# A nanobody against the helical face of RPB4

A glutamate sits among leucines and a methionine on the surface of RPB4, a subunit of RNA polymerase II, here from an ecdysozoan. Around it lies the site for a designed 116-residue nanobody.

The target sequence: MVLEFENAETLLISEVHMLLEHRKDQNESAEDEQEFSDVFMKTLTYTDRFRKFKNKETISAVRNLLMQTKKLHKFELAAIANLCPETTEEAKSLIPSLEGRFEDEELQAILDDIQTKRSIQY

The starting nanobody: QVQLVESGGGLVQPRGSLRLSCAASGFTGILYLMSWYRQAPGKEREMVSTIIPALGLTNYSDSVKGRFTISRDNAKNTVYLHMNSLKPEDTAVYYCNAFSLTGDPWGQGTQVTVSS

Computed backbone of the complex, before any changes:
């Protein structure tokens, strides 16, 4: 169970928002398009509020950075990208599976790079 | 750079079945959404069905619900549209579309003709 779950494909909150926004834009380009469900709109609002990355370029850069880190499981990748912890202590507290698998300097470098990518996306 | 190749169109009798294929190549990262659209003569292109390949999550227009099924083969980066209980109103050119980080390409289309 754990091994199978660890290999599952995951989407970031930012990617879900981008996908929902794409769907909304396609419908608005079609004239007389129907209204979206309450669930769709609530999900769009939720993902907009909690997304950490705001454009395709930043999403791609963060996903590439994290995928190059061979030690990360896919759920850890998604959790780091969705929560964006600032320190290794915070990261390990939020994602206990990281404990004992990274040097603090190595993990901190990854976390710092994500913060840099977040700051330049404006 | 992303390329989509549709196949499987043809002439079919009413209440017949047909399976369309759309194979994707040349993309980077994840295909977030794969879609089938159709355009009948004199009409605008309309959505038929969508799938989020990572999740297997599907959606259908009201006109095809219960008759059409979209599915995926992620190993081949291919989506299928299995069309059952075909009606003359389903006659159209069917197009595949993808949403990815590297583009939103369309395929060239495959003709489906349902004749009585």
């Amino acid at each position: 169970m754990v091994l199978e779950f660890e290999n599952a494909e995951t989407l970031l909150i930012s990617e879900v928002h981008m996908l929902l926004e794409h769907r909304k834009d396609q419908n608005e380009s079609a004239e007389d398009e129907q209204e979206f469900s309450d669930v769709f709109m609530k999900t769009l609002t939720y993902t907009d509020r909690f997304r950490k990355f705001k454009n395709k370029e930043t999403i791609s850069a963060v996903r590439n950075l994290l995928m190059q880190t061979k030690k990360l499981h896919k759920f850890e990748l998604a959790a780091i990208a969705n929560l964006c912890p600032e320190t290794t202590e915070e990261a390990k507290s939020l994602i206990p599976s990281l404990e004992g698998r990274f040097e603090d300097e190595e993990l901190q470098a990854i976390l710092d790079d994500i913060q840099t990518k977040r700051s330049i996306q404006y | 750079q992303v390329q989509l190749v549709e196949s499987g169109g043809g002439l079919v009798q009413p209440r017949g079945s047909l399976r369309l294929s759309c194979a994707a190549s040349g993309f980077t990262g994840i295909l977030y959404l794969m879609s089938w659209y159709r355009q009948a003569p004199g009409k605008e292109r309309e959505m038929v069905s969508t799938i989020i390949p990572a999740l297997g999550l599907t959606n259908y227009s009201d006109s095809v619900k219960g008759r059409f099924t979209i599915s995926r083969d992620n190993a081949k980066n291919t989506v299928y549209l299995h069309m059952n209980s075909l009606k003359p109103e389903d006659t159209a050119v069917y197009y595949c579309n993808a949403f990815s980080l590297t583009g939103d390409p369309w395929g060239q289309g495959t003709q489906v003709t349902v004749s009585s």

Each step mutates the running best, and numbering is sequential along each chain, with no antibody scheme. Nothing here is measured: both the structures and the effect of each mutation come from computer predictions.

## The E15 helix and its surroundings

True or false: Y32F in the nanobody's CDR1 would outperform the starting design? False; it is predicted to fall far short. Y32 lies against the target's L11, E15 and M18 and hydrogen-bonds to E15. Phenylalanine lacks only the hydroxyl, yet the variant cannot be placed reliably, which suggests that this bond anchors the interface.

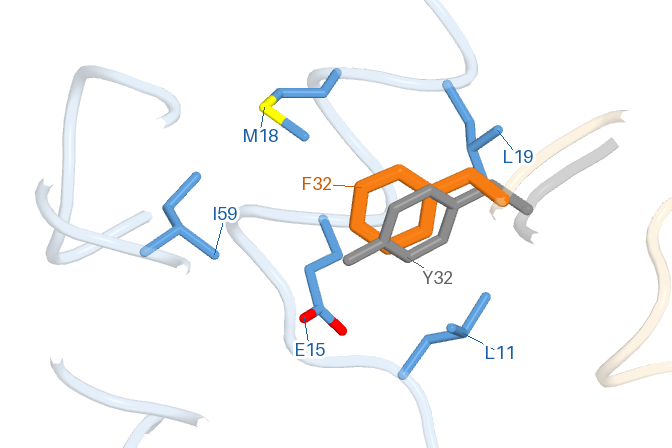
Y32F near target L11, E15 and M18, with the old side chain gray, the new one orange and target residues blue. The close-ups each come from a single predicted structure, whose polar contacts are dashed; some don't hold up in repeat predictions, and the text doesn't count them.

What does F99S in CDR3 do to target engagement? It probably weakens it greatly. F99 covers the target's M18, L19, H22 and K56, and with serine no dependable pose emerges. A small polar residue presumably leaves this greasy patch exposed.

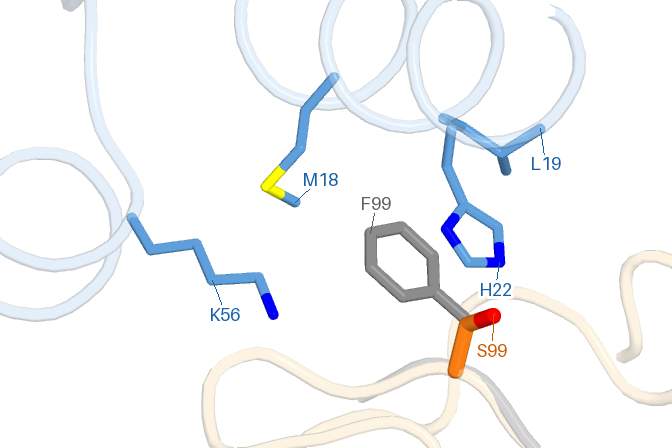
F99S laid onto the earlier pose, with target M18, L19, H22 and K56.

Does N59R in CDR2 make a weaker or stronger partner? Apparently neither, in the prediction. Asparagine only grazes the target's R23 and arginine finds no consistent contact, so little is gained or lost. N59 stays.

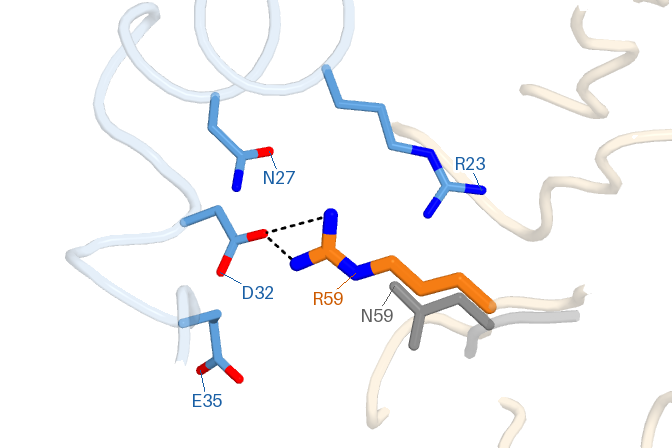
N59R beside target R23, N27, D32 and E35.

Would Y32I impair recognition? Yes, the predicted recognition is poorer. Isoleucine is hydrophobic but offers neither a ring for the target's M18 nor a hydroxyl for E15, and the pose becomes uncertain.

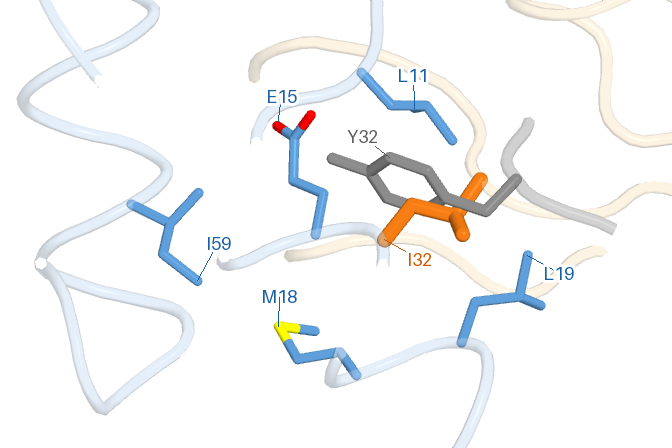
Y32I near target L11, E15, M18 and L19.

True or false: A54N in CDR2 would beat the running best? False; the two are predicted to roughly tie. Alanine touches the target's E9 and L11, asparagine only E9. Elsewhere, nanobody S35 gains a hydrogen bond to target Q26, while nanobody I52 and L101 lose target L19 and M18, respectively. These changes may cancel, and the starting design remains the running best.

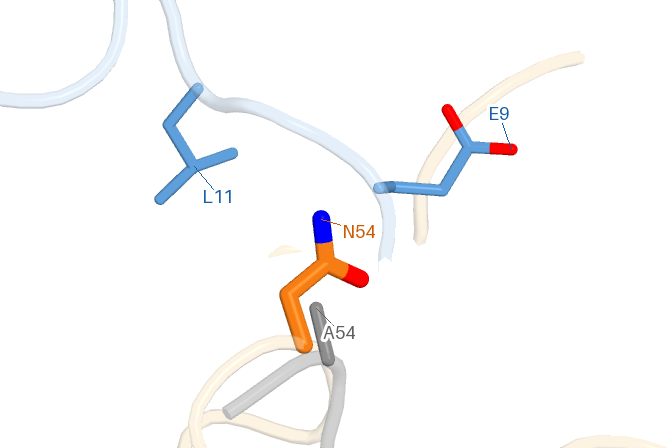
A54N beside target E9 and L11.

## Around the target's K56 and R63

What does L101K in CDR3 do to engagement? It probably makes it much weaker. Leucine rests against the target's M18, K56 and S60, whereas the lysine variant has no trustworthy placement. A positive charge so near K56 is a plausible cause.

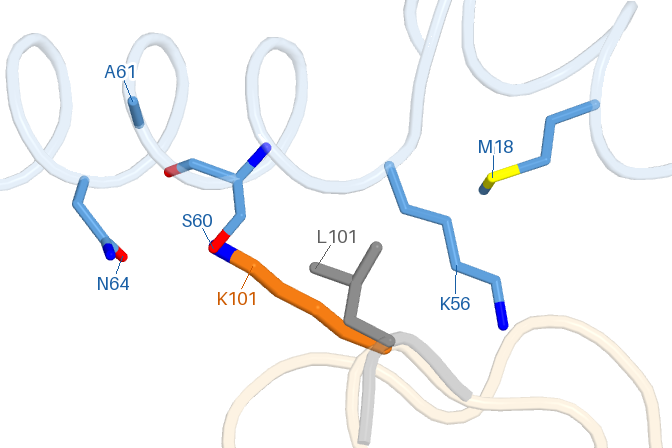
L101K laid onto the earlier pose, with target M18, K56, S60 and N64.

Does F99I make a weaker or stronger partner? Stronger, the prediction says, and it becomes the running best. Isoleucine keeps the target's H22 and K56 but gives up M18 and L19, and the pose shifts. Nanobody L33 gains target H22 and nanobody N59 settles against target R23, while nanobody A54 and L101 shed contacts. Given the serine result, position 99 seems to need hydrophobic bulk, and a more compact shape may let the nanobody seat better.

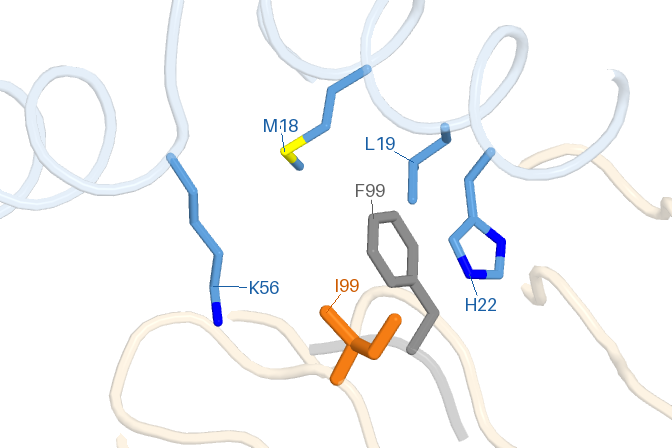
F99I with target M18, L19, H22 and K56.

Would I30L in CDR1 impair recognition? Yes, it is expected to. Isoleucine touches the target's E9 and L11, while leucine leaves both for R63. The two are equally large, so branching probably decides which surface they reach. I30 stays.

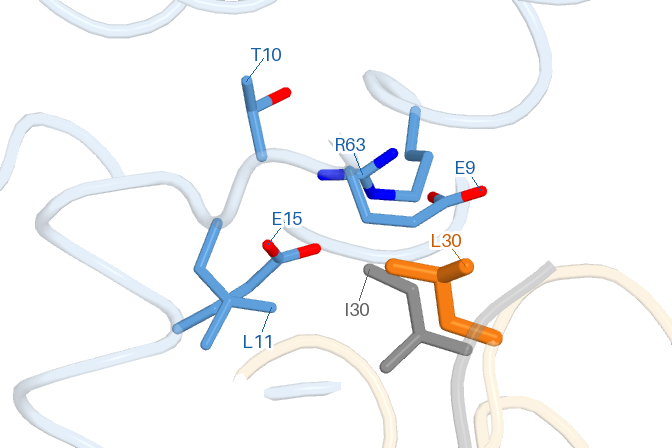
I30L with target E9, L11 and R63.

True or false: L101Y would outperform the running best? True, by prediction, and it is carried forward with F99I. In the shifted pose, leucine contacts the target's S60 and R63, with a backbone hydrogen bond to S60. Tyrosine shows no such bond here but extends the contact to N64 and M67. A ring with a polar tip plausibly suits this mixed surface.

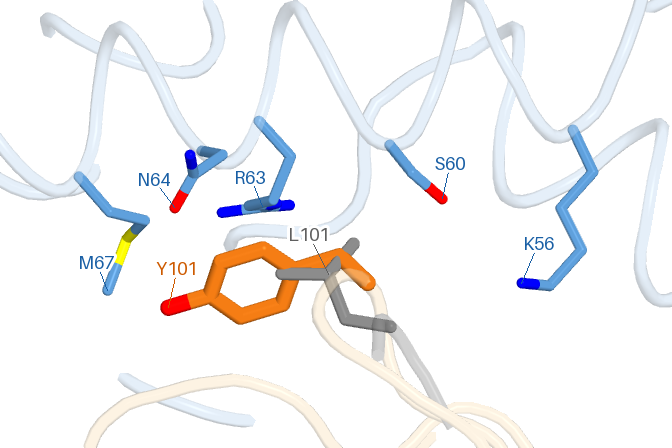
L101Y with target S60, R63, N64 and M67.

## Where CDR1 and CDR3 meet the helices

What does Y32I do to engagement in this new background? It probably weakens it severely. Y32 now lies against the target's E15, M18 and L19, still hydrogen-bonded to E15. With isoleucine the placement is unreliable, so the CDR3 mutations do not appear to compensate.

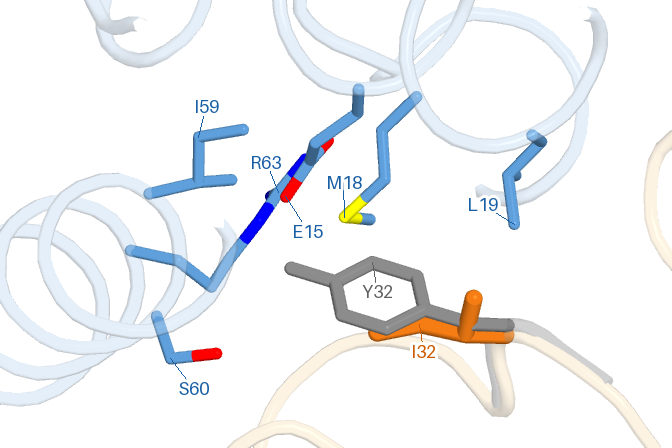
Y32I laid onto the earlier pose, with target E15, M18 and L19.

Does Y101W make a weaker or stronger partner? Weaker, it appears from the model. Tryptophan touches the same target residues as tyrosine and restores the backbone bond to S60. Nanobody Y32 gains target L11 and K56, while nanobody L55 loses that L11. These contacts do not clearly explain the drop. Y101 stays.

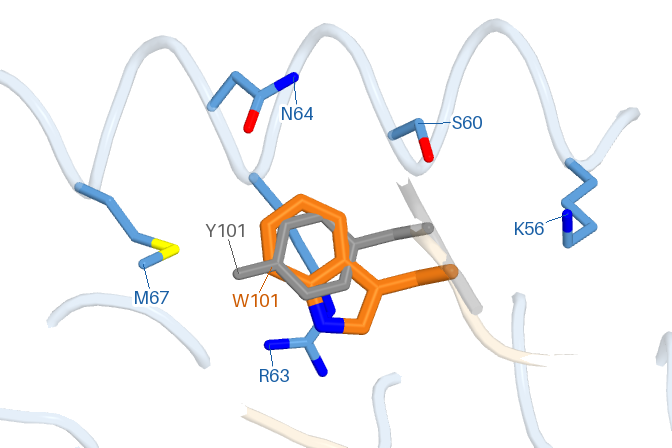
Y101W with target S60, R63, N64 and M67.

Would Y32F impair recognition in the current design? Yes, and the predicted loss is large. The ring could in principle still cover the target's M18 and L19, but it cannot hydrogen-bond to E15, and no convincing pose results.

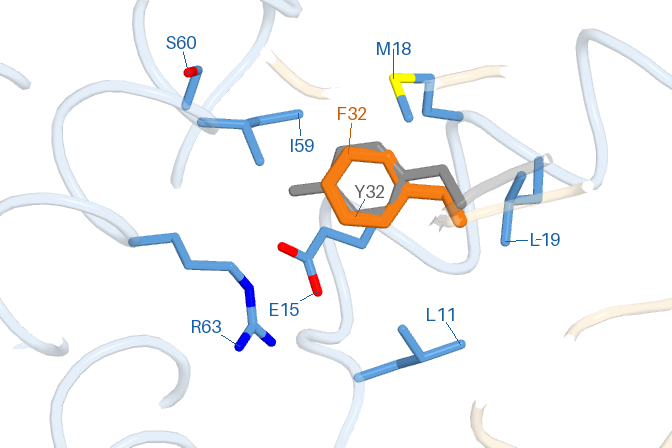
Y32F near target E15, M18 and L19.

True or false: Y32E would surpass the running best? False; it is predicted to do far worse, with no settled pose. Glutamate removes the ring and would put a negative charge beside the target's E15, probably turning a hydrogen bond into repulsion.

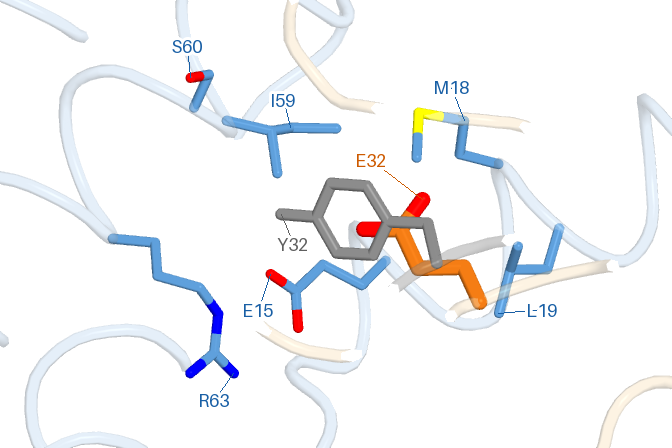
Y32E near target E15, M18 and L19.

What does Y32Q do to engagement? Much weaker engagement is expected, and the placement is again uncertain. Glutamine can donate a hydrogen bond but lacks tyrosine's reach and flat face. The target's E15, M18 and L19 seem to call for ring and hydroxyl together.

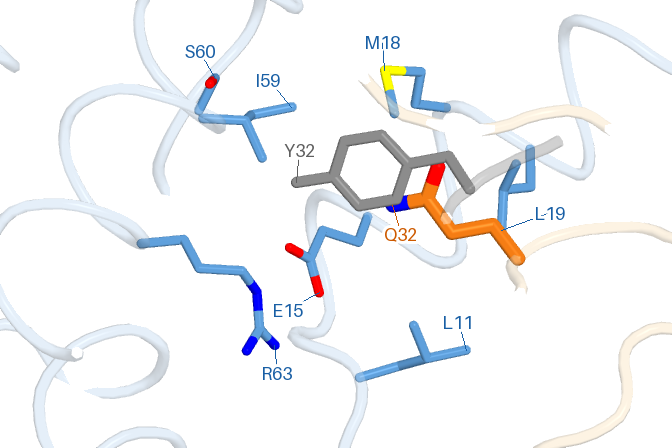
Y32Q near target E15, M18 and L19.

Does D104W in CDR3 make a weaker or stronger partner? Far weaker, according to the prediction. Aspartate forms a salt bridge with the target's K56, while tryptophan merely leans against it. Nanobody I30 gains target R63 and nanobody L55 loses target L20, but the missing charge pair is the likelier cause. D104 stays.

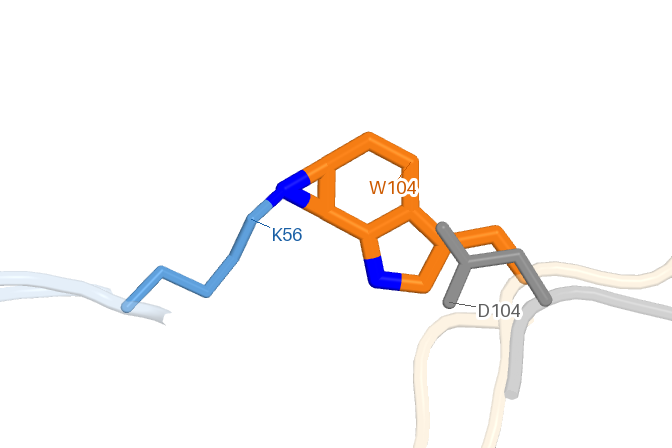
D104W beside target K56.

## Around the target's H22 and R23

Would N59S impair recognition? Yes, in the model it does. Since the pose shifted, asparagine contacts the target's R23 and Q26 and hydrogen-bonds to Q26. The shorter serine keeps only R23, and nanobody D62 comes near the like-charged target D32. Either change could outweigh a new contact between nanobody L55 and target L19.

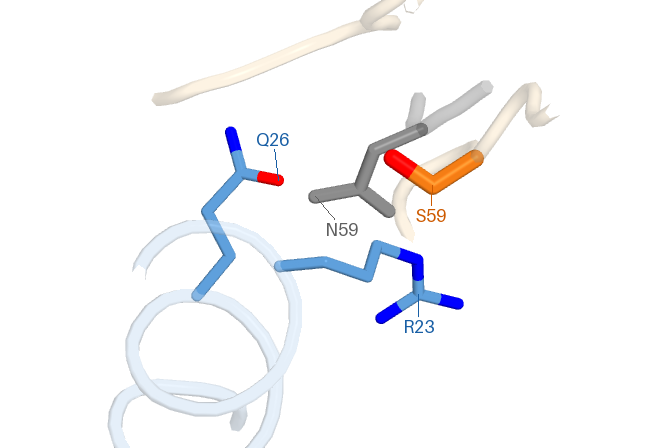
N59S with target R23 and Q26.

True or false: N59W would outperform the running best? True; it is predicted to bind better and takes over. Tryptophan also gives up the target's Q26, but it keeps R23 and reaches F40, an aromatic partner that may more than repay the lost bond. The pose shifts too: nanobody I30, Y32 and L33 gain target R63, L11 and L19, respectively, while nanobody L55 loses target L20 and nanobody T58 loses its backbone bond to target R23.

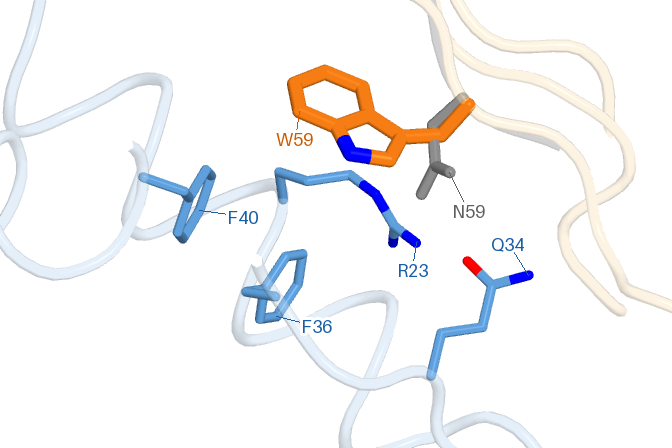
N59W with the old binder laid onto the new pose, near target R23, Q34, F36 and F40.

What does L33K in CDR1 do to engagement? It probably weakens it sharply. Leucine nestles against the target's L19 and H22, and the lysine variant cannot be docked with confidence. Burying a charge there, close to target R23, is likely costly. L33 stays.

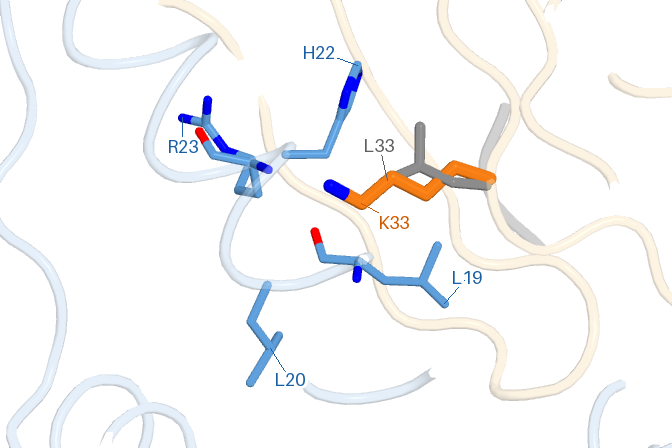
L33K laid onto the earlier pose, with target L19, L20, H22 and R23.

## The whole interface

The best design combines F99I, L101Y and N59W. It has a confidently modelled interface and is predicted to bind far better than the start.

Its sequence: QVQLVESGGGLVQPRGSLRLSCAASGFTGILYLMSWYRQAPGKEREMVSTIIPALGLTWYSDSVKGRFTISRDNAKNTVYLHMNSLKPEDTAVYYCNAISYTGDPWGQGTQVTVSS

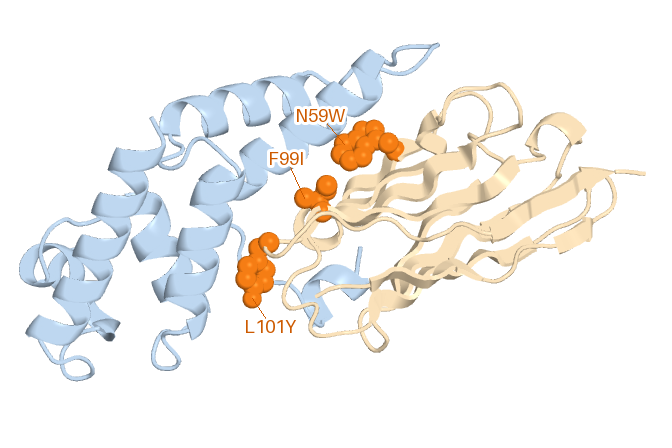
The final complex, with the target pale blue, the nanobody pale orange and the mutated side chains as orange spheres.

The predictions favor a hydrophobic center held by specific polar contacts. Nanobody position 32 needs tyrosine, with its hydroxyl on the target's E15 and its ring against M18 and L19. Leucine at 33 and isoleucine at 99 cover the target's L19 and H22, and aspartate at 104 pairs with its K56. Toward the edges, the models prefer tryptophan at 59 for the target's R23 and F40, tyrosine at 101 for R63 and N64, and isoleucine over leucine at 30.

On the nanobody, they argue against replacing Y32, putting lysine at 33 or 101, shrinking 59 or 99 to serine, and trading the salt bridge at 104 for bulk. Size helps only where the shape fits: tryptophan is favored at 59, but at 101 this target is predicted to prefer tyrosine.